The target is a cytochrome c domain-containing protein, or possibly one domain of it: MQLPAEAVAATVLIEVVRISALPTRRGVPYPGPVVAHWAGSEADAALVLIESLPGSEQHRCGFSPGWSIRAYGDSLDLALFEAAFCFTCHEVRMQGPAVPPALATQFFDPGALSAQTLLSLFRKAAP

The starting design is a 65-residue minibinder: QNGRLFLAFLELITQLFESDDFDKSYDELIKLIEKSGLSEDFKSILRMAVANEYEERKKKKEEQQ

Predicted complex (target, then binder):
């Protein structure tokens, strides 16, 4: 999976969100409690895992994301990007000032070890 | 550095669990991860990956019986 390279390099903090609903409009963060913070090398390791997700073909699915990450740089006022993960749809949707349109919607192989491991990482964050 | 080694370990995990001796593969992979120069944050994720692959392979074997 491709993340915005400059935003990844600038990330110092990740908020992990257990999504409770879809946002009311485009650009609004996904609602839900922040269940974990990943900082420094912990954020770096999580982003490398996410980038390791193998791509898969587009398919029809009702996007029902369970978790998102919000990535922050030097300013905590606005996330560089938010990535919402639907493990039912095997789909990721990204939004934020650092996200080019070509990266906004991506599909991943749910059978891949990295995908199963990412789901485990999210579930550990929200036991 | 850490990223390249991490990705190499993900591939190695898949390859070593192609063996029928899943317990041996599990133990060998954990030893290799612990001896690596990776940071603890990367090692923690790799240990999860080993556990996930081990459980998946055992599940598939049970379904074939």
């Amino acid at each position: 999976m491709q993340l915005p390279a400059e935003a990844v390099a600038a990330t110092v903090l990740i908020e992990v969100v257990r999504i409770s609903a879809l946002p009311t409009r485009r650009g609004v963060p996904y609602p839900g409690p922040v269940v974990a913070h990943w900082a420094g090398s912990e954020a770096d390791a999580a982003l490398v895992l996410i980038e390791s997700l193998p791509g898969s073909e587009q398919h029809r699915c009702g996007f029902s994301p369970g978790w998102s990450i919000r990535a922050y740089g030097d300013s905590l006022d606005l996330a560089l990007f938010e990535a919402a993960f639907c493990f039912t749809c095997h789909e990721v949707r990204m939004q934020g000032p650092a996200v080019p349109p070509a990266l906004a919607t991506q599909f991943f192989d749910p059978g891949a070890l990295s995908a199963q491991t990412l789901l485990s990482l999210f579930r550990k964050a929200a036991p | 550095q850490n990223g390249r080694l991490f990705l190499a370990f993900l591939e190695l995990i898949t390859q070593l669990f192609e063996s029928d001796d899943f317990d041996k593969s599990y133990d060998e992979l954990i030893k290799l991860i612990e001896k690596s120069g990776l940071s603890e944050d990367f090692k923690s994720i790799l240990r999860m990956a080993v556990a996930n692959e081990y459980e998946e392979r055992k599940k598939k074997k049970e379904e074939q019986q």

All structures here are computed, and each effect reflects how a model scores the predicted interface rather than any measurement.

The binder rests its first and third helices against a helical face of the target. From helix 1, F6 lies on target V48 and L49, L7 on target S52, and L10 and I13 on target L113. From helix 3, D41 meets target S41 and E42, while F42 and I45 cover target A45, V48 and L49. Further along, M48 and A49 sit against target L113, T117, S120 and L121, and N52 hydrogen-bonds to target Q116, T117 and S120.

Each mutant alters the binder and is compared with the working design, the best one so far.

Q: What does D41Y do in helix 3?

A: It makes a far poorer predicted binder. The aspartate hydrogen-bonds to target S41 and the backbone of target E42, though it lies near that glutamate's like charge. The tyrosine mutant cannot be placed reliably, perhaps because the ring needs more room than this spot offers.

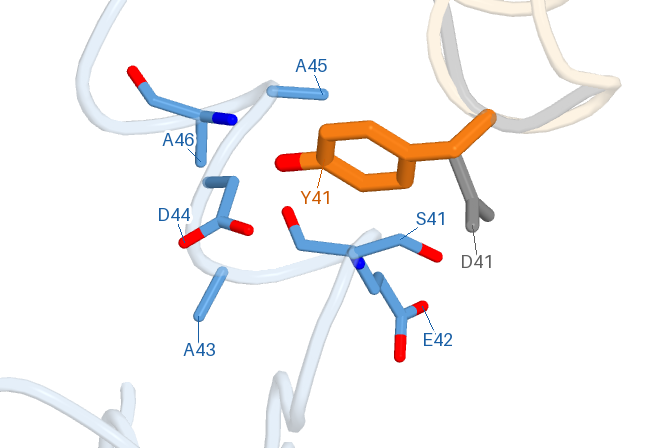
D41Y overlaid on the earlier pose near target S41, E42 and A45, with the old side chain gray, the new one orange and target residues blue. Each close-up shows one of several predicted models, with close polar atoms joined by dashes; the discussion ignores those that don't recur across predictions.

Q: How does A49V fare, further along that helix?

A: It is much less likely to bind, by the model. Alanine sits against target L113 and T117, and with valine the model finds no dependable arrangement. The fit may be too close for a branched side chain.

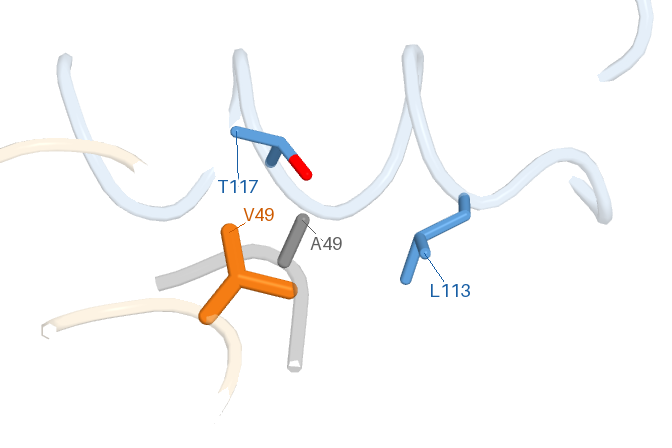
A49V beside target L113 and T117.

Q: What comes of D41G with E53Q?

A: The pair is superior by the score and is carried forward. Glycine removes the negative charge beside target E42 and hydrogen-bonds to target S41 through its backbone. Q53 settles on target L113, which the glutamate only grazed. Binder L7 shifts from target S52 to V48, F42 gains target D44, and I45 gains target L121. Less repulsion and a closer fit could both help, but neither change is tested alone.

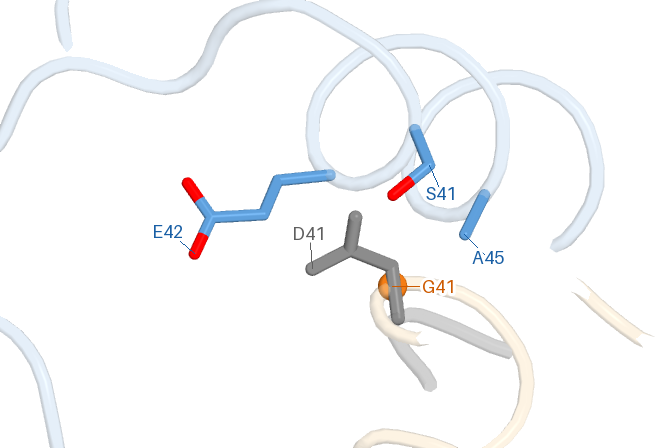
D41G with target S41, E42 and A45.

Q: And F6R combined with A49D?

A: This is predicted to be severely damaging, and the docking becomes uncertain. F6 covers target V48 and L49, while A49 meets target L113 and T117. Both changes bring charge to largely nonpolar contacts, so either could be responsible.

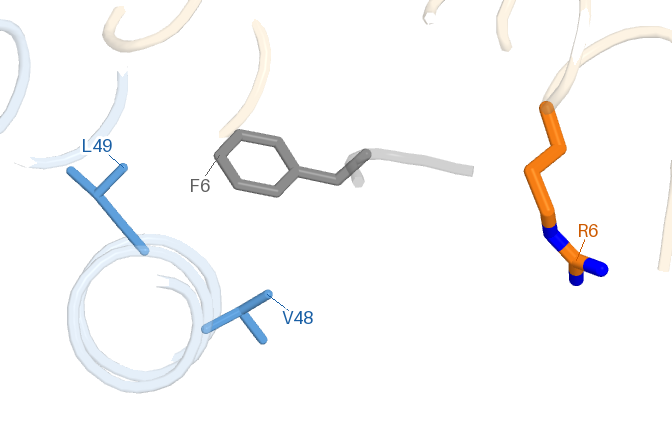
F6R laid onto the earlier pose by target V48 and L49.

Q: What happens with G41P and F42Y?

A: The score is essentially unchanged, so the working design stays. Proline gives up the backbone hydrogen bond but touches target S41 and E42, and its compact ring may suit a position so near the start of a helix. Y42 keeps the phenylalanine's contacts with target A45 and V48 but loses D44.

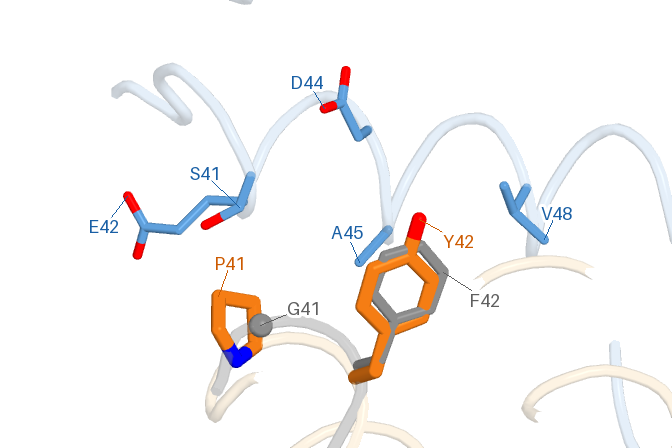
G41P and F42Y with target S41, E42, D44, A45 and V48.

Q: How do S39R, in the loop before helix 3, and G41Q compare?

A: They are markedly inferior by the score. R39 hydrogen-bonds to target S41, which the serine hardly reaches, and Q41 trades glycine's backbone bond for contact with target S41 and E42. Elsewhere, binder L7 slides back to target S52, I45 loses target L121, and M48 exchanges target K124 for T117. The longer side chains may be nudging the binder out of position.

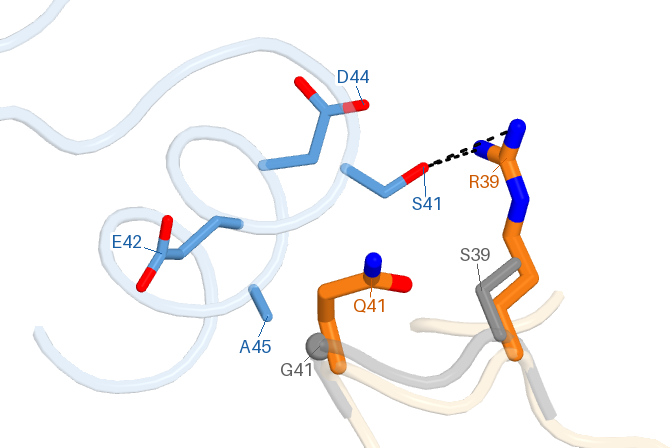
S39R and G41Q near target S41, E42, D44 and A45.

Q: What about F42Y with E56T?

A: Both are predicted to be tolerated, with no gain to keep. Y42 covers target D44, A45 and V48 as phenylalanine does. T56 turns a glancing contact with target Q116 into a hydrogen bond, and binder N52 regains bonds to target Q116 and T117, while L10 leaves target L113. Extra hydrogen bonds need not help, since exposed polar groups can already bond to water.

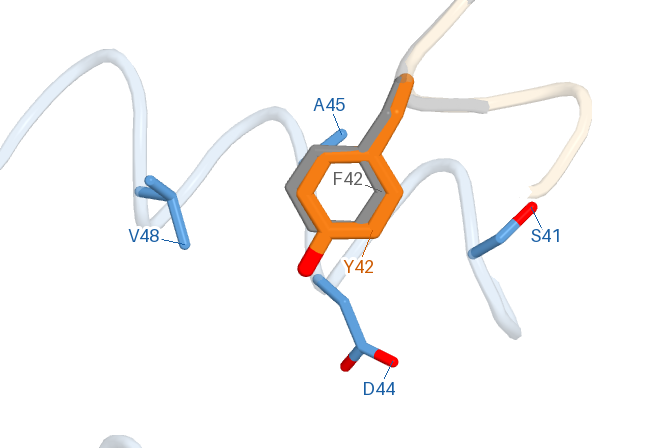
F42Y against target S41, D44, A45 and V48.

Q: What is the effect of S39Q plus G41Y?

A: The mutant is a much poorer predicted binder. Q39 gains a hydrogen bond to target S41, and Y41 lies on target S41 and E42 in place of glycine's backbone bond. Binder F42 loses target D44. Tyrosine's earlier result makes bulk at binder position 41 the likelier cause.

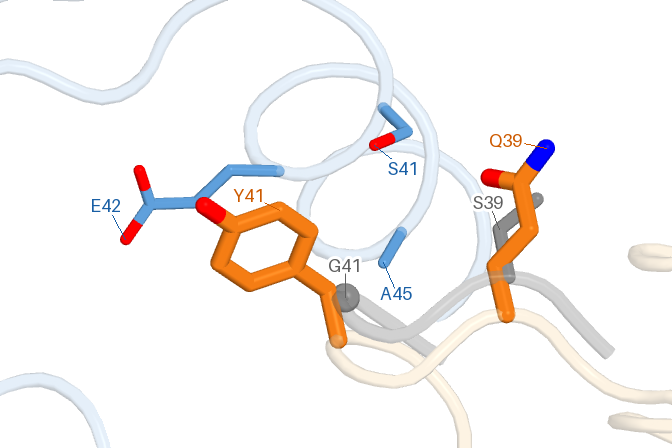
S39Q and G41Y beside target S41, E42 and A45.

Q: Where does N52V lead?

A: It is predicted to be advantageous and joins the working design. The asparagine has been holding a hydrogen bond to target S120. Valine instead nestles against target L113 and Q116, and binder M48 picks up target T117. As this is a lone change, it suggests that modest nonpolar packing is worth more here than the polar bond.

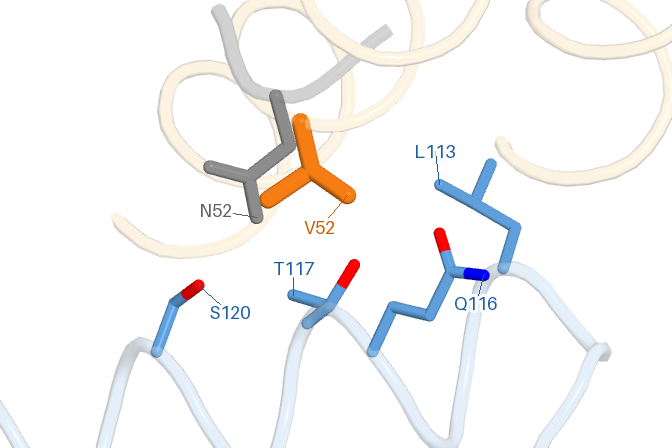
N52V among target L113, Q116, T117 and S120.

Q: What does F6S do in helix 1?

A: By the model, binding becomes far less likely, and no trustworthy pose emerges. Serine is too small and polar to replace the ring lying over target V48 and L49. With no second change involved, this points to F6 as an anchor.

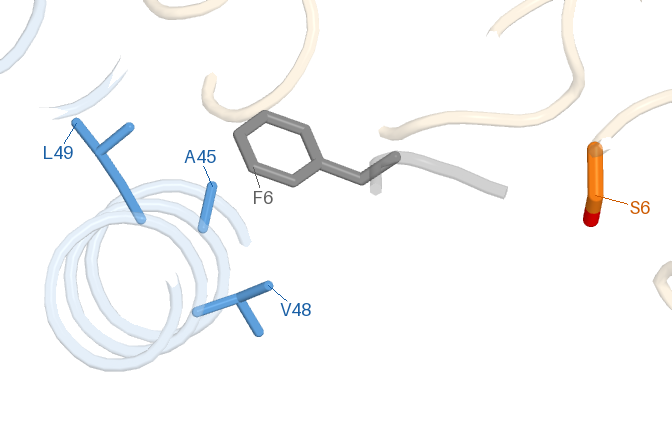
F6S superimposed on the earlier pose near target A45, V48 and L49.

Q: How does F42W fare alongside M48T?

A: The mutant scores about level and is set aside. Tryptophan keeps target D44, A45 and V48 and extends to S41. T48 retains target T117 and L121, loses S120, and hydrogen-bonds to K124, where methionine simply rests. The two changes could each be neutral, or they could cancel.

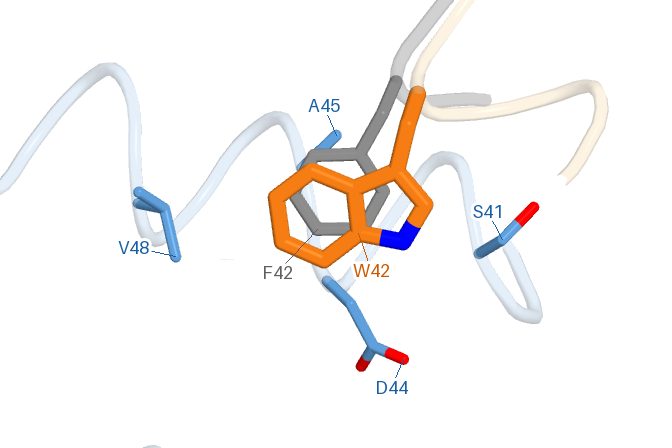
F42W with target S41, D44, A45 and V48.

Q: And F42W paired with K60E?

A: Predicted binding hardly moves, and neither change is kept. W42 again adds target S41, while binder position 60 has no lasting contact with either charge. This suggests the larger ring fits but offers little on its own.

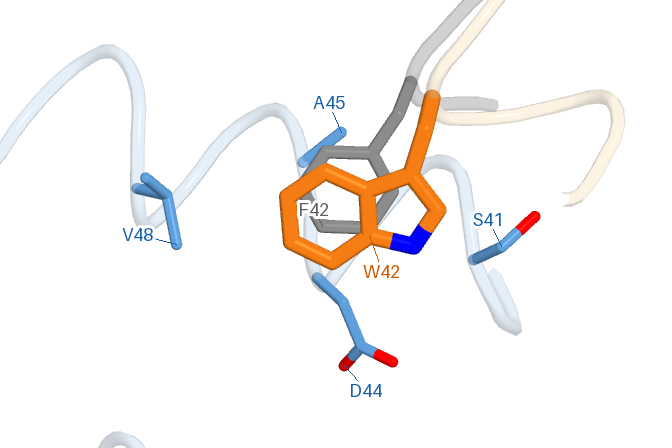
F42W near target S41, D44, A45 and V48.

Q: What follows from S39M and V52Y?

A: The result is inferior by the score. M39 makes firmer contact with target S41 than serine does. Y52 touches target L113 and Q116 just as valine does, but binder M48 loses target T117. The ring may be oversized, though the loop change could also be at fault.

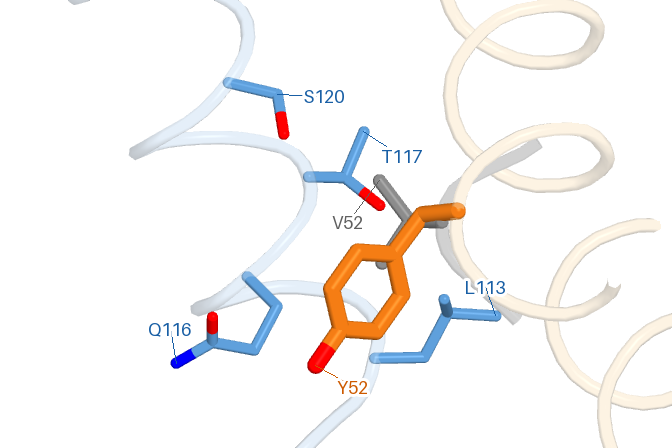
V52Y beside target L113, Q116, T117 and S120.

Q: How do L10M and E56I perform?

A: They are predicted to be neutral and are not adopted. Methionine keeps the leucine's contact with target L113 and reaches S114. I56 leans on target Q116, which glutamate only brushes. Binder A49 loses target L113, possibly offsetting those additions.

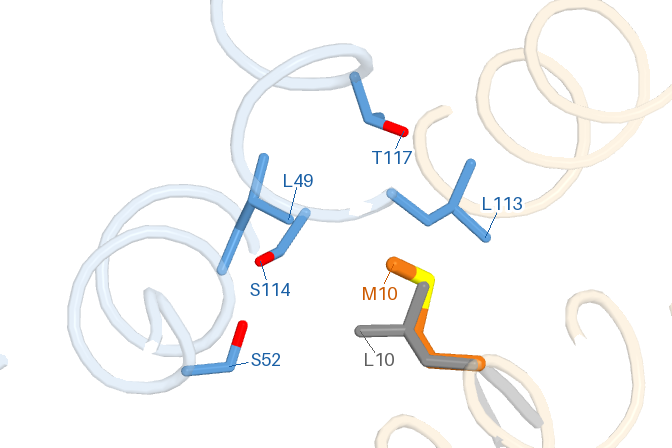
L10M with target L49, S52, L113, S114 and T117.

Q: What if L10M is combined with T14Y?

A: The mutant is about as likely to bind, by the model, so the working design stands. M10 again spans target L113 and S114, and Y14 rests on target L113, which threonine scarcely meets. The contacts do not explain why the added packing brings no benefit.

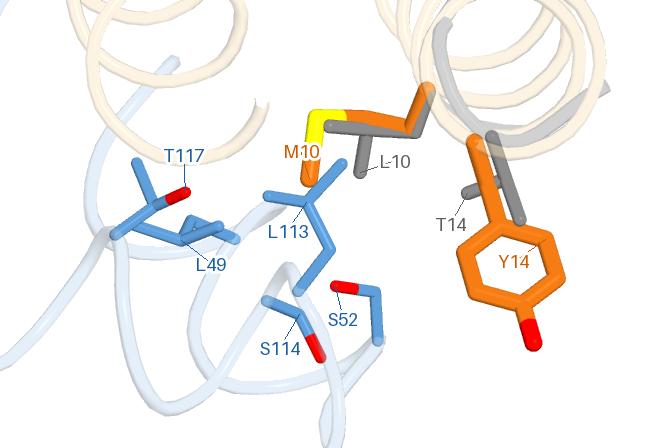
L10M and T14Y around target L49, S52, L113, S114 and T117.

Q: What do S39N and G41Y produce?

A: A far poorer predicted binder. N39, like serine, only skims target S41. Y41 replaces the backbone hydrogen bond with packing on target S41 and E42, while binder F42 loses target D44 and I45 loses target L121. With the loop contact unaltered, the tyrosine is the main suspect.

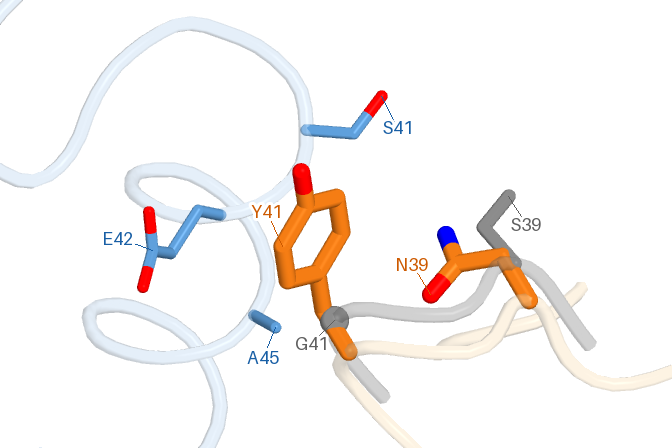
S39N and G41Y near target S41, E42 and A45.

Q: What does G41H do by itself?

A: It is predicted to be highly damaging. Histidine meets target S41 and E42, and again binder F42 loses target D44 and I45 loses target L121. Proline gives up the same backbone bond at no apparent cost, so size is the likelier problem, with a large side chain propping the surfaces apart.

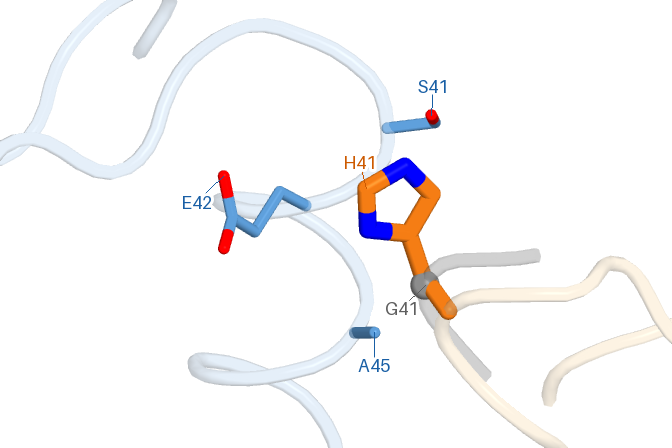
G41H with target S41, E42 and A45.

Q: How does T14V with F42W turn out?

A: It is a better predicted binder, and both changes are kept. Valine swaps threonine's hydroxyl for a methyl and goes from grazing target L113 to packing against it. W42 adds target S41 to D44, A45 and V48, and binder S39 gains a hydrogen bond to target S41. Since F42W brings no gain in its other pairings, T14V or the combination probably matters, but valine is never tested alone.

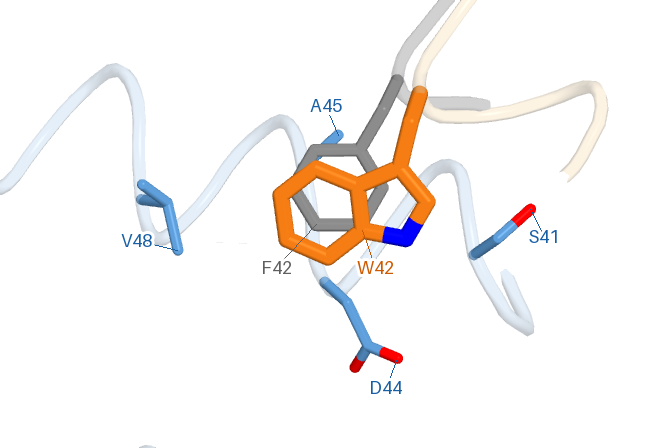
F42W over target S41, D44, A45 and V48.

This last mutant is the best overall, carrying T14V, D41G, F42W, N52V and E53Q. It is far superior to the start by the score, and its interface is confidently modelled.

Its sequence is: QNGRLFLAFLELIVQLFESDDFDKSYDELIKLIEKSGLSEGWKSILRMAVAVQYEERKKKKEEQQ

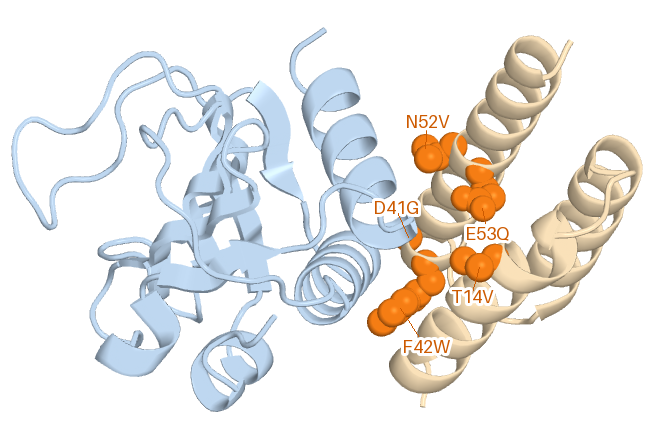
The whole final complex, with the target pale blue, the binder pale orange and side chains that differ from the start as orange spheres.

The predictions favor a binder that covers two largely nonpolar patches. Around target A45, V48 and L49, they favor keeping phenylalanine at binder position 6, supported by L7 and I45, with an aromatic ring at 42, where phenylalanine, tyrosine and tryptophan all appear acceptable. Around target L113, they favor close packing from binder I13, V14, A49, V52 and Q53, with M48 reaching across to target T117 and L121. Alanine is preferred to valine at 49, and valine to asparagine at 52. Facing target S41 and E42, binder position 41 does best when compact and uncharged, as glycine or proline.

They disfavor large side chains at binder position 41, a small polar residue at 6, and probably charge at 6 or 49. Tyrosine at 52 is also suspect. The changes tried at 10, 56 and 60 bring no predicted gain, and an extra hydrogen bond from 39 does not make up for bulk at 41.